The site on this archaeal DUF424 family protein poses a mixed chemical problem. Its strands display greasy side chains interspersed with polar ones, so a binder has to cover hydrophobic surface without leaving buried polar groups short of partners.

Target sequence: MFIRLASGVKNRSTNLCTSSDLMIMTKIHTSGSETILAACDSELLGKTLEEGDICISVNSTFFGETEVTEDEFRGMLACATSANIVGEKAVNIAIELNCIHPDAVMRILGVPYAMFFNMG

Starting binder, a 94-residue minibinder: QKYSVDVGDYSIYLELLSESGDTKRYKLIIEDKNGKETIAYVDITDDSVTIESDSNDPKMDRMIRMVAARLMVQPFTPLEILLMLYSLLLYLNQ

Computed backbone of the complex, before any changes:
């Protein structure tokens, strides 16, 4: 049994673990017959990643509509024909599913950013 | 703004030809391992994308549509555009 917060104090939503199980922000973009799954680790949404001359914004307009669990994200990736993915959790899941070419991963402040395309 | 990327046996060139009001027009050239060029023009507005292409290859058609879709859904920084083109060629060479 694990109901816990440090010092025995709990800080929880009204659902026991539902909001803590949601980890990946997602949004599906459609243009003609093409779709793009945009996804990021939830904690990255709204942040700007800067390293030297490189700057990537994890903006909510592109990356954030629906927060999902890792298992839900796996299901979305399995059906996706292309994606933009940011974050250690999201990118690792995509790598597990063999969606990501290893050379397509760029890192900014250690945060992985990758695109994939299912060529058919 | 002009972008040119070579990976393996393929190269891809993307150029913003004009930007007037809410309309952007791009030229896209993909050259395959045999030197065959596929040329496309992509017109993007806030709510539409139009592609003019001389392609008769479904794979090249799909690549053009993928680029056009990415250009439509949000303005990307130059680095993000380069990463998109680079990544596309990585998958094309698989």
């Amino acid at each position: 049994m694990f109901i816990r917060l440090a010092s025995g104090v709990k800080n929880r939503s009204t659902n026991l673990c539902t909001s803590s199980d949601l980890m990946i922000m997602t949004k599906i973009h459609t243009s003609g017959s093409e779709t793009i799954l945009a996804a990021c680790d939830s904690e990255l949404l709204g942040k700007t990643l800067e390293e030297g001359d490189i700057c990537i914004s994890v903006n909510s307009t592109f990356f954030g509509e629906t927060e999902v669990t890792e298992d839900e994200f796996r299901g979305m990736l399995a059906c996706a024909t292309s994606a933009n993915i940011v974050g250690e959790k999201a990118v690792n899941i995509a790598i597990e599913l063999n969606c990501i070419h290893p050379d397509a991963v760029m890192r900014i402040l250690g945060v992985p950013y990758a695109m994939f395309f299912n060529m058919g | 703004q002009k972008y040119s990327v070579d990976v393996g046996d393929y190269s891809i060139y993307l150029e913003l030809l004009s930007e007037s009001g809410d309309t952007k027009r791009y030229k896209l050239i993909i050259e395959d391992k045999n030197g065959k060029e596929t040329i496309a023009y992509v017109d993007i507005t806030d709510d539409s994308v139009t592609i003019e292409s001389d392609s008769n290859d479904p794979k090249m058609d799909r690549m053009i549509r993928m680029v056009a879709a990415r250009l439509m859904v949000q303005p990307f920084t130059p680095l993000e555009i380069l990463l998109m083109l680079y990544s596309l060629l990585l998958y094309l060479n698989q």

All structures and binding outcomes here are computed, not measured. The binder meets the target through two helices and their connecting loop. Each variant is made from the parent, the best design so far, and compared with it.

R62K shortens a first-helix arginine that forms a salt bridge with target E34 and a hydrogen bond to the backbone of target N118. The variant is predicted to bind about as well as the parent, which stays. Lysine gives up both interactions and rests against target M119, so those particular bonds seem dispensable.

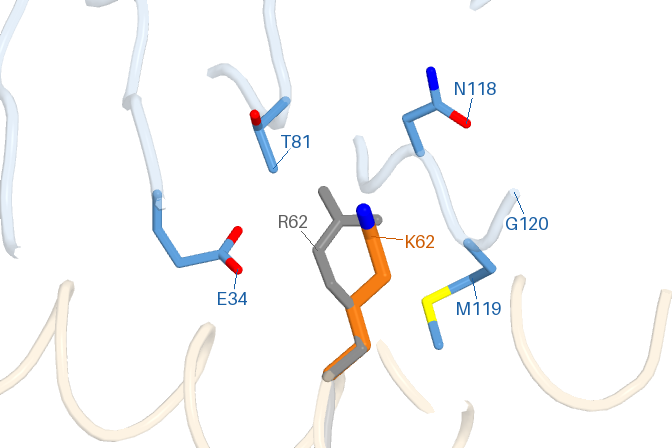
R62K near target E34, N118 and M119, with the old side chain gray, the new one orange and target residues blue. Here and below, any dashes link polar atoms that lie close in one sampled model; a bond that most other predictions lack is treated as absent in the text.

Y91K replaces a second-helix tyrosine that lies among target H101, F116, F117 and M119 and hydrogen-bonds to the backbone of H101 and M115. With it, the binder is expected to underperform the parent. Lysine keeps only M119, probably because a flexible, charged chain cannot fill the space of an aromatic ring.

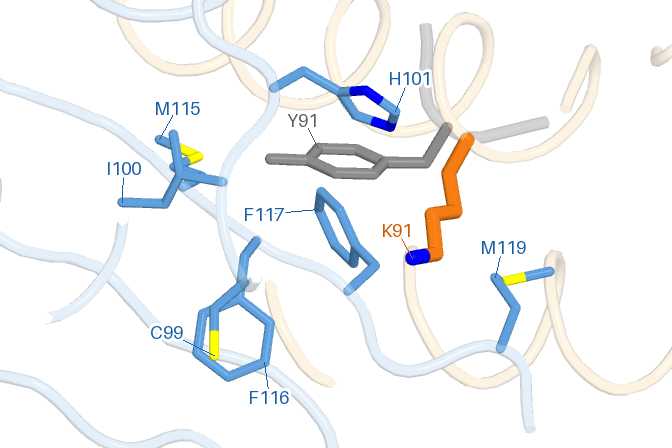
Y91K with target H101, M115, F116, F117 and M119.

E80K/L88F changes two second-helix residues, which touch target I56 and F117 respectively. The prediction: a far worse binder. No reliable pose emerges, so contacts cannot show whether the charge reversal or the added bulk is responsible.

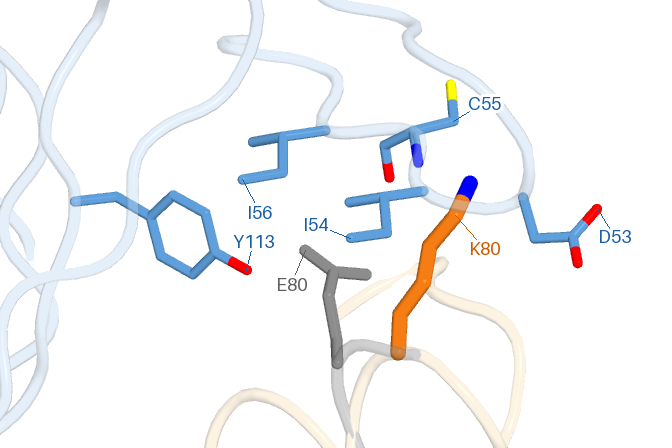
E80K near target I54, I56 and Y113.

R62Y puts a ring in place of the arginine paired with target E34. This variant is predicted to bind far worse. Tyrosine touches only target M119, as lysine does, which suggests that the missing positive charge matters more than the missing salt bridge.

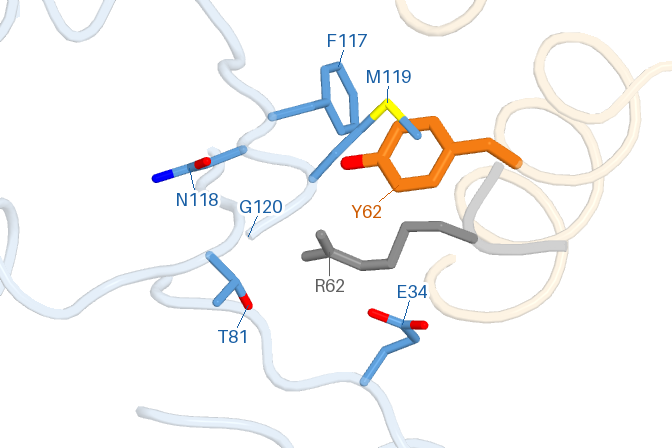
R62Y with target E34, N118 and M119.

R62D/L92F makes that same arginine acidic and enlarges a second-helix leucine that grazes target M119. With both included, the binder should fall far short of the parent in predicted binding. Both new residues meet M119, while binder Y91 loses target H101. Repulsion between aspartate and target E34 is plausible, though the changes cannot be separated.

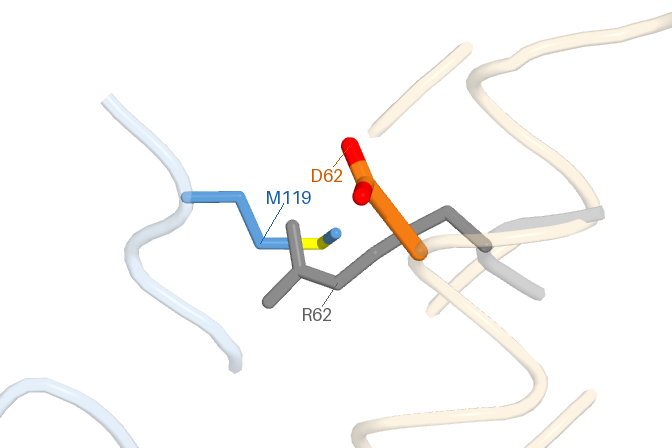
R62D beside target M119, with the old binder laid onto the new pose.

A69P/S87A changes a first-helix alanine against target E34 and a second-helix serine against target F117. The computed result: a far worse binder, with no dependable pose. Proline may disrupt the helix, but it is not tested alone.

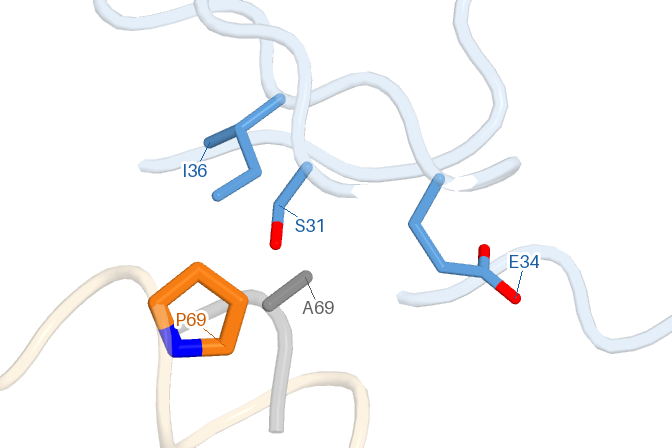
A69P near target S31, E34 and I36.

F76Y adds a hydroxyl to a loop phenylalanine that only brushes target F62 and N84. The variant is predicted to bind better and becomes the parent. Tyrosine hydrogen-bonds to target N84 and leans on M115. It likely suits this mixed patch by offering a polar tip and a hydrophobic ring together.

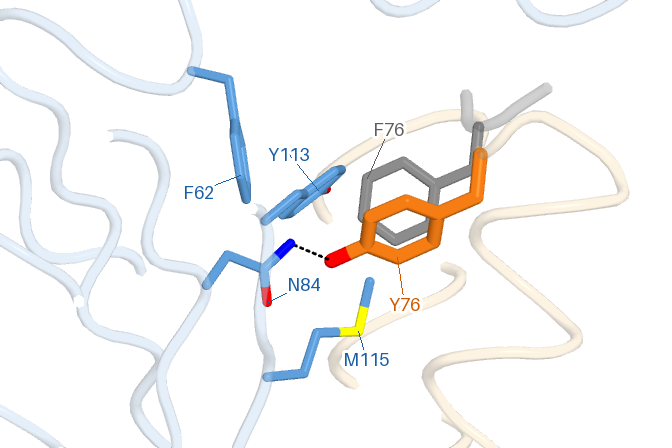
F76Y with target F62, N84, Y113 and M115.

R62L removes the charge from the arginine, which in this parent contacts target M119 as well as E34. Carrying it, the binder is expected to trail the parent. Leucine retains only M119. Since lysine alone has matched arginine, positive charge near target E34 again looks useful.

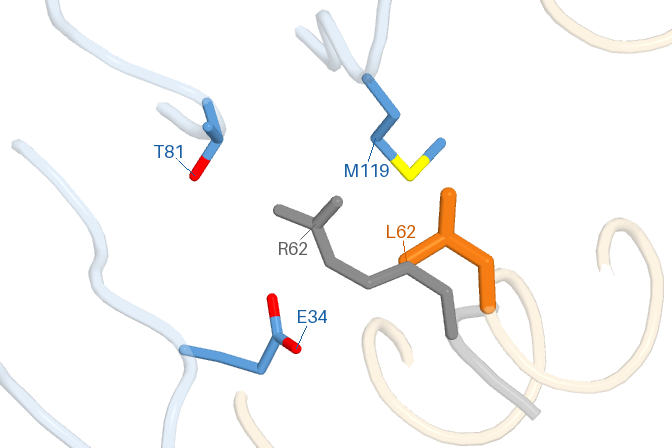
R62L with target E34, T81 and M119.

L88F/Q94R enlarges the leucine on target F117 and replaces the terminal glutamine, which skims target H101. The prediction: a far worse binder. Phenylalanine reaches F117 and M119, the new arginine finds no stable partner, and binder R62 loses its salt bridge. The ring may crowd the interface, although both variants containing it carry another change.

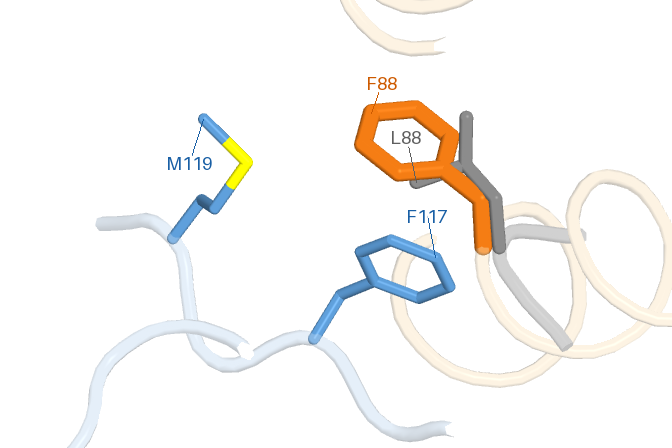
L88F beside target F117 and M119.

Q74N/L83F shortens a loop glutamine on target F62 and enlarges a second-helix leucine on target A104, M106 and M115. The variant is predicted to bind better and becomes the parent, retaining F76Y. Asparagine keeps F62, while phenylalanine extends the leucine's reach to target V105, Y113 and A114. Fuller coverage of this hydrophobic patch is a likely reason, but neither change is isolated.

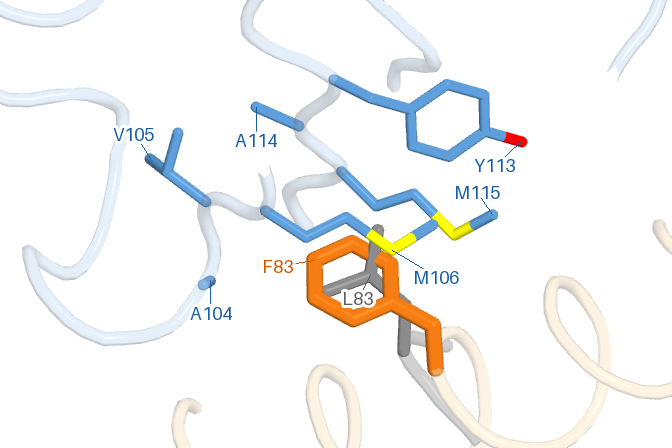
L83F among target A104, V105, M106, Y113, A114 and M115.

Y76E/L90A replaces the loop tyrosine that touches target F62, N84 and M115, and trims a second-helix leucine lying on target H101, D103 and A104. With this pair, the binder is expected to underperform the parent. Glutamate makes only glancing contact, and alanine keeps just H101. Lost packing at either position could account for it.

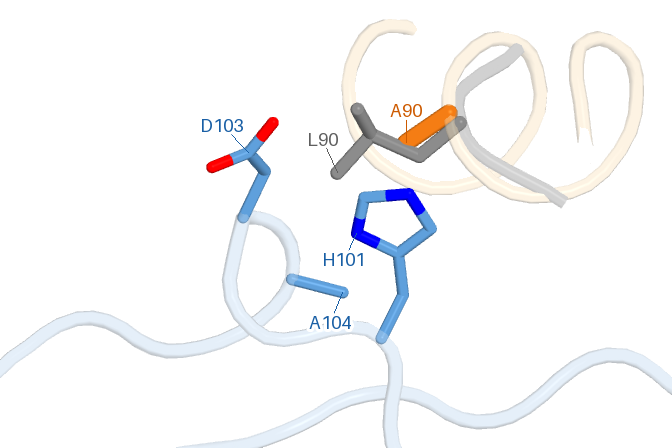
L90A with target H101, D103 and A104.

R65M/R70A removes two first-helix arginines. Binder R65 hydrogen-bonds to target S33 and pairs with E34, while binder R70 lies across target I36 and F117 and hydrogen-bonds to S82, N84 and the A83 backbone. The modelled outcome: a far worse binder. The pose changes, with methionine spreading over the target from T30 to I36 and alanine holding nothing steadily. The arginines' polar bonds probably help set the binder's position.

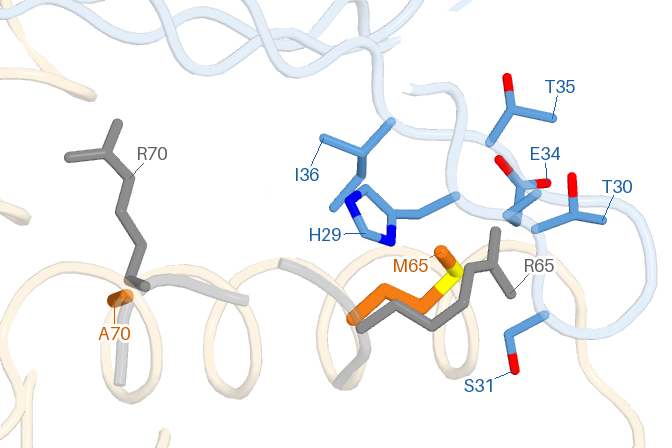
R65M/R70A near target S31, E34 and I36, with the old binder laid onto the new pose.

L79R puts a charge on a second-helix position touching target I54 and M106. The variant is predicted to bind about equally, and the parent stays. Arginine keeps I54 and loses M106. Its aliphatic stem may substitute for leucine while its tip stays in solvent.

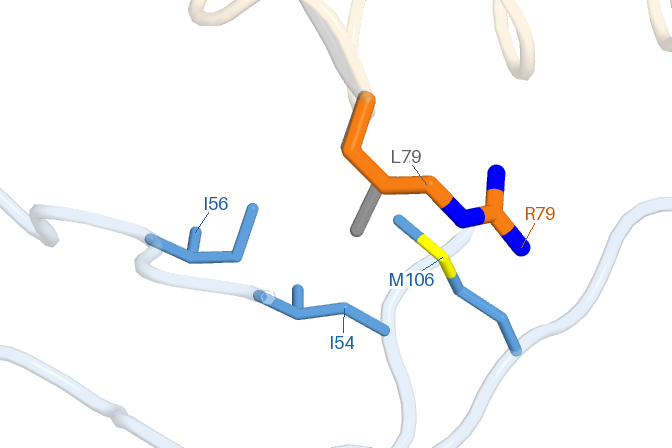
L79R with target I54, I56 and M106.

R70Y/L88H replaces the arginine bonded to target S82, A83 and N84, along with the leucine on target F117 and M119. With these included, predicted binding falls far below the parent's. The pose shifts, with tyrosine against target I36 and M115 and histidine bonded to the backbone of M115 and F117. Those new bonds apparently cannot offset the lost arginine network and the shift.

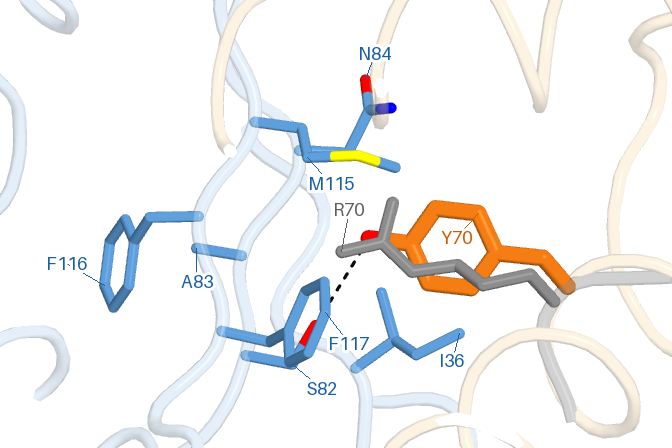
R70Y with target I36, S82, A83, N84 and M115.

M66Y/R70F places rings at the first-helix methionine touching target F117 and M119 and at that same arginine. The prediction: a far worse binder. In a displaced pose, the new tyrosine bonds to target N84, binder Y76 loses that bond, and phenylalanine touches only target F62. Hydrophobic bulk seems a poor substitute for the arginine's hydrogen bonds, though R70 is never changed alone.

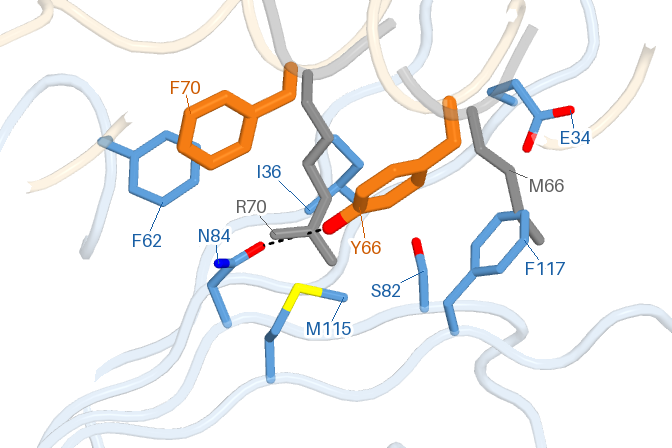
M66Y/R70F with target I36, F62, S82, N84 and F117.

E80N/M84E changes a glutamate that touches target I56 and hydrogen-bonds to Y113, and a methionine that rests on target M115. The variant is predicted to bind worse. Asparagine bonds to the target C55 backbone, and the new glutamate to target N84 and Y113. Trading hydrophobic contact for a partly buried charge may cost more than these bonds return.

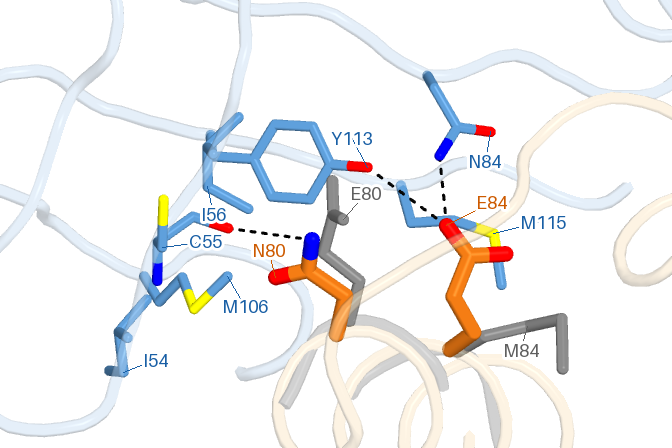
E80N/M84E with target C55, I56, N84, Y113 and M115.

R65W/L90K replaces the arginine at target S33 and E34 and the leucine over target H101, D103 and A104. With both present, the binder is expected to do far worse than the parent. No trustworthy pose is found, leaving the cause unresolved.

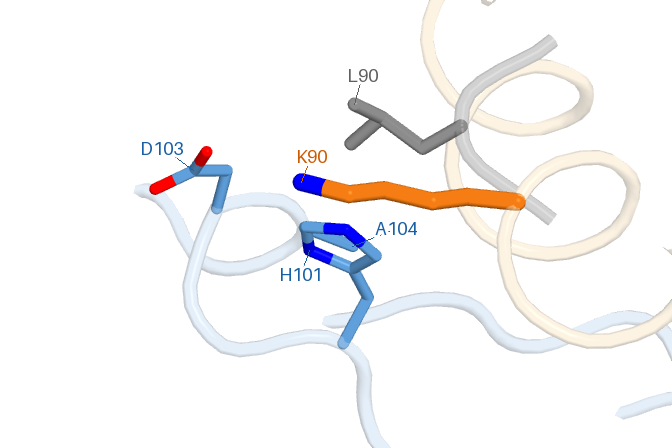
L90K near target H101, D103 and A104, with the variant laid onto the parent's pose.

The best design overall carries Q74N/F76Y/L83F. It has a confidently modelled interface and is predicted to bind far better than the starting design.

Final sequence: QKYSVDVGDYSIYLELLSESGDTKRYKLIIEDKNGKETIAYVDITDDSVTIESDSNDPKMDRMIRMVAARLMVNPYTPLEILFMLYSLLLYLNQ

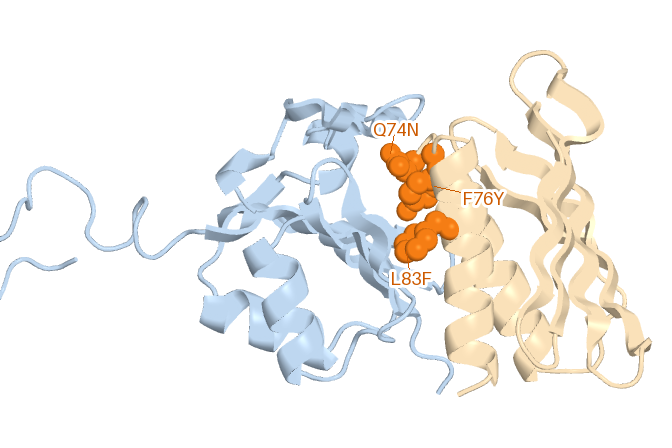
The final complex, with the target pale blue, the binder pale orange and side chains that differ from the start as orange spheres.

On the binder's first helix, the predictions favor a positive side chain at position 62, either arginine or lysine, near target E34. They also favor keeping R65 for target S33 and E34, and R70 for target S82, A83 and N84, though that evidence comes from paired changes. In the loop, they favor tyrosine at 76, bonded to target N84.

On the second helix, they favor Y91 against target H101 and the M115 to F117 stretch, and F83, tested only alongside N74, over the patch around target M106 and M115. Binder E80, M84, L88 and L90 appear best retained, again on paired evidence, while position 79 tolerates arginine.

The predictions argue against neutral or acidic residues at binder position 62 and lysine at 91 and, less certainly, against proline in the first helix and rings at 70 or 88. New hydrogen bonds are no reason to accept a change that disturbs the existing packing.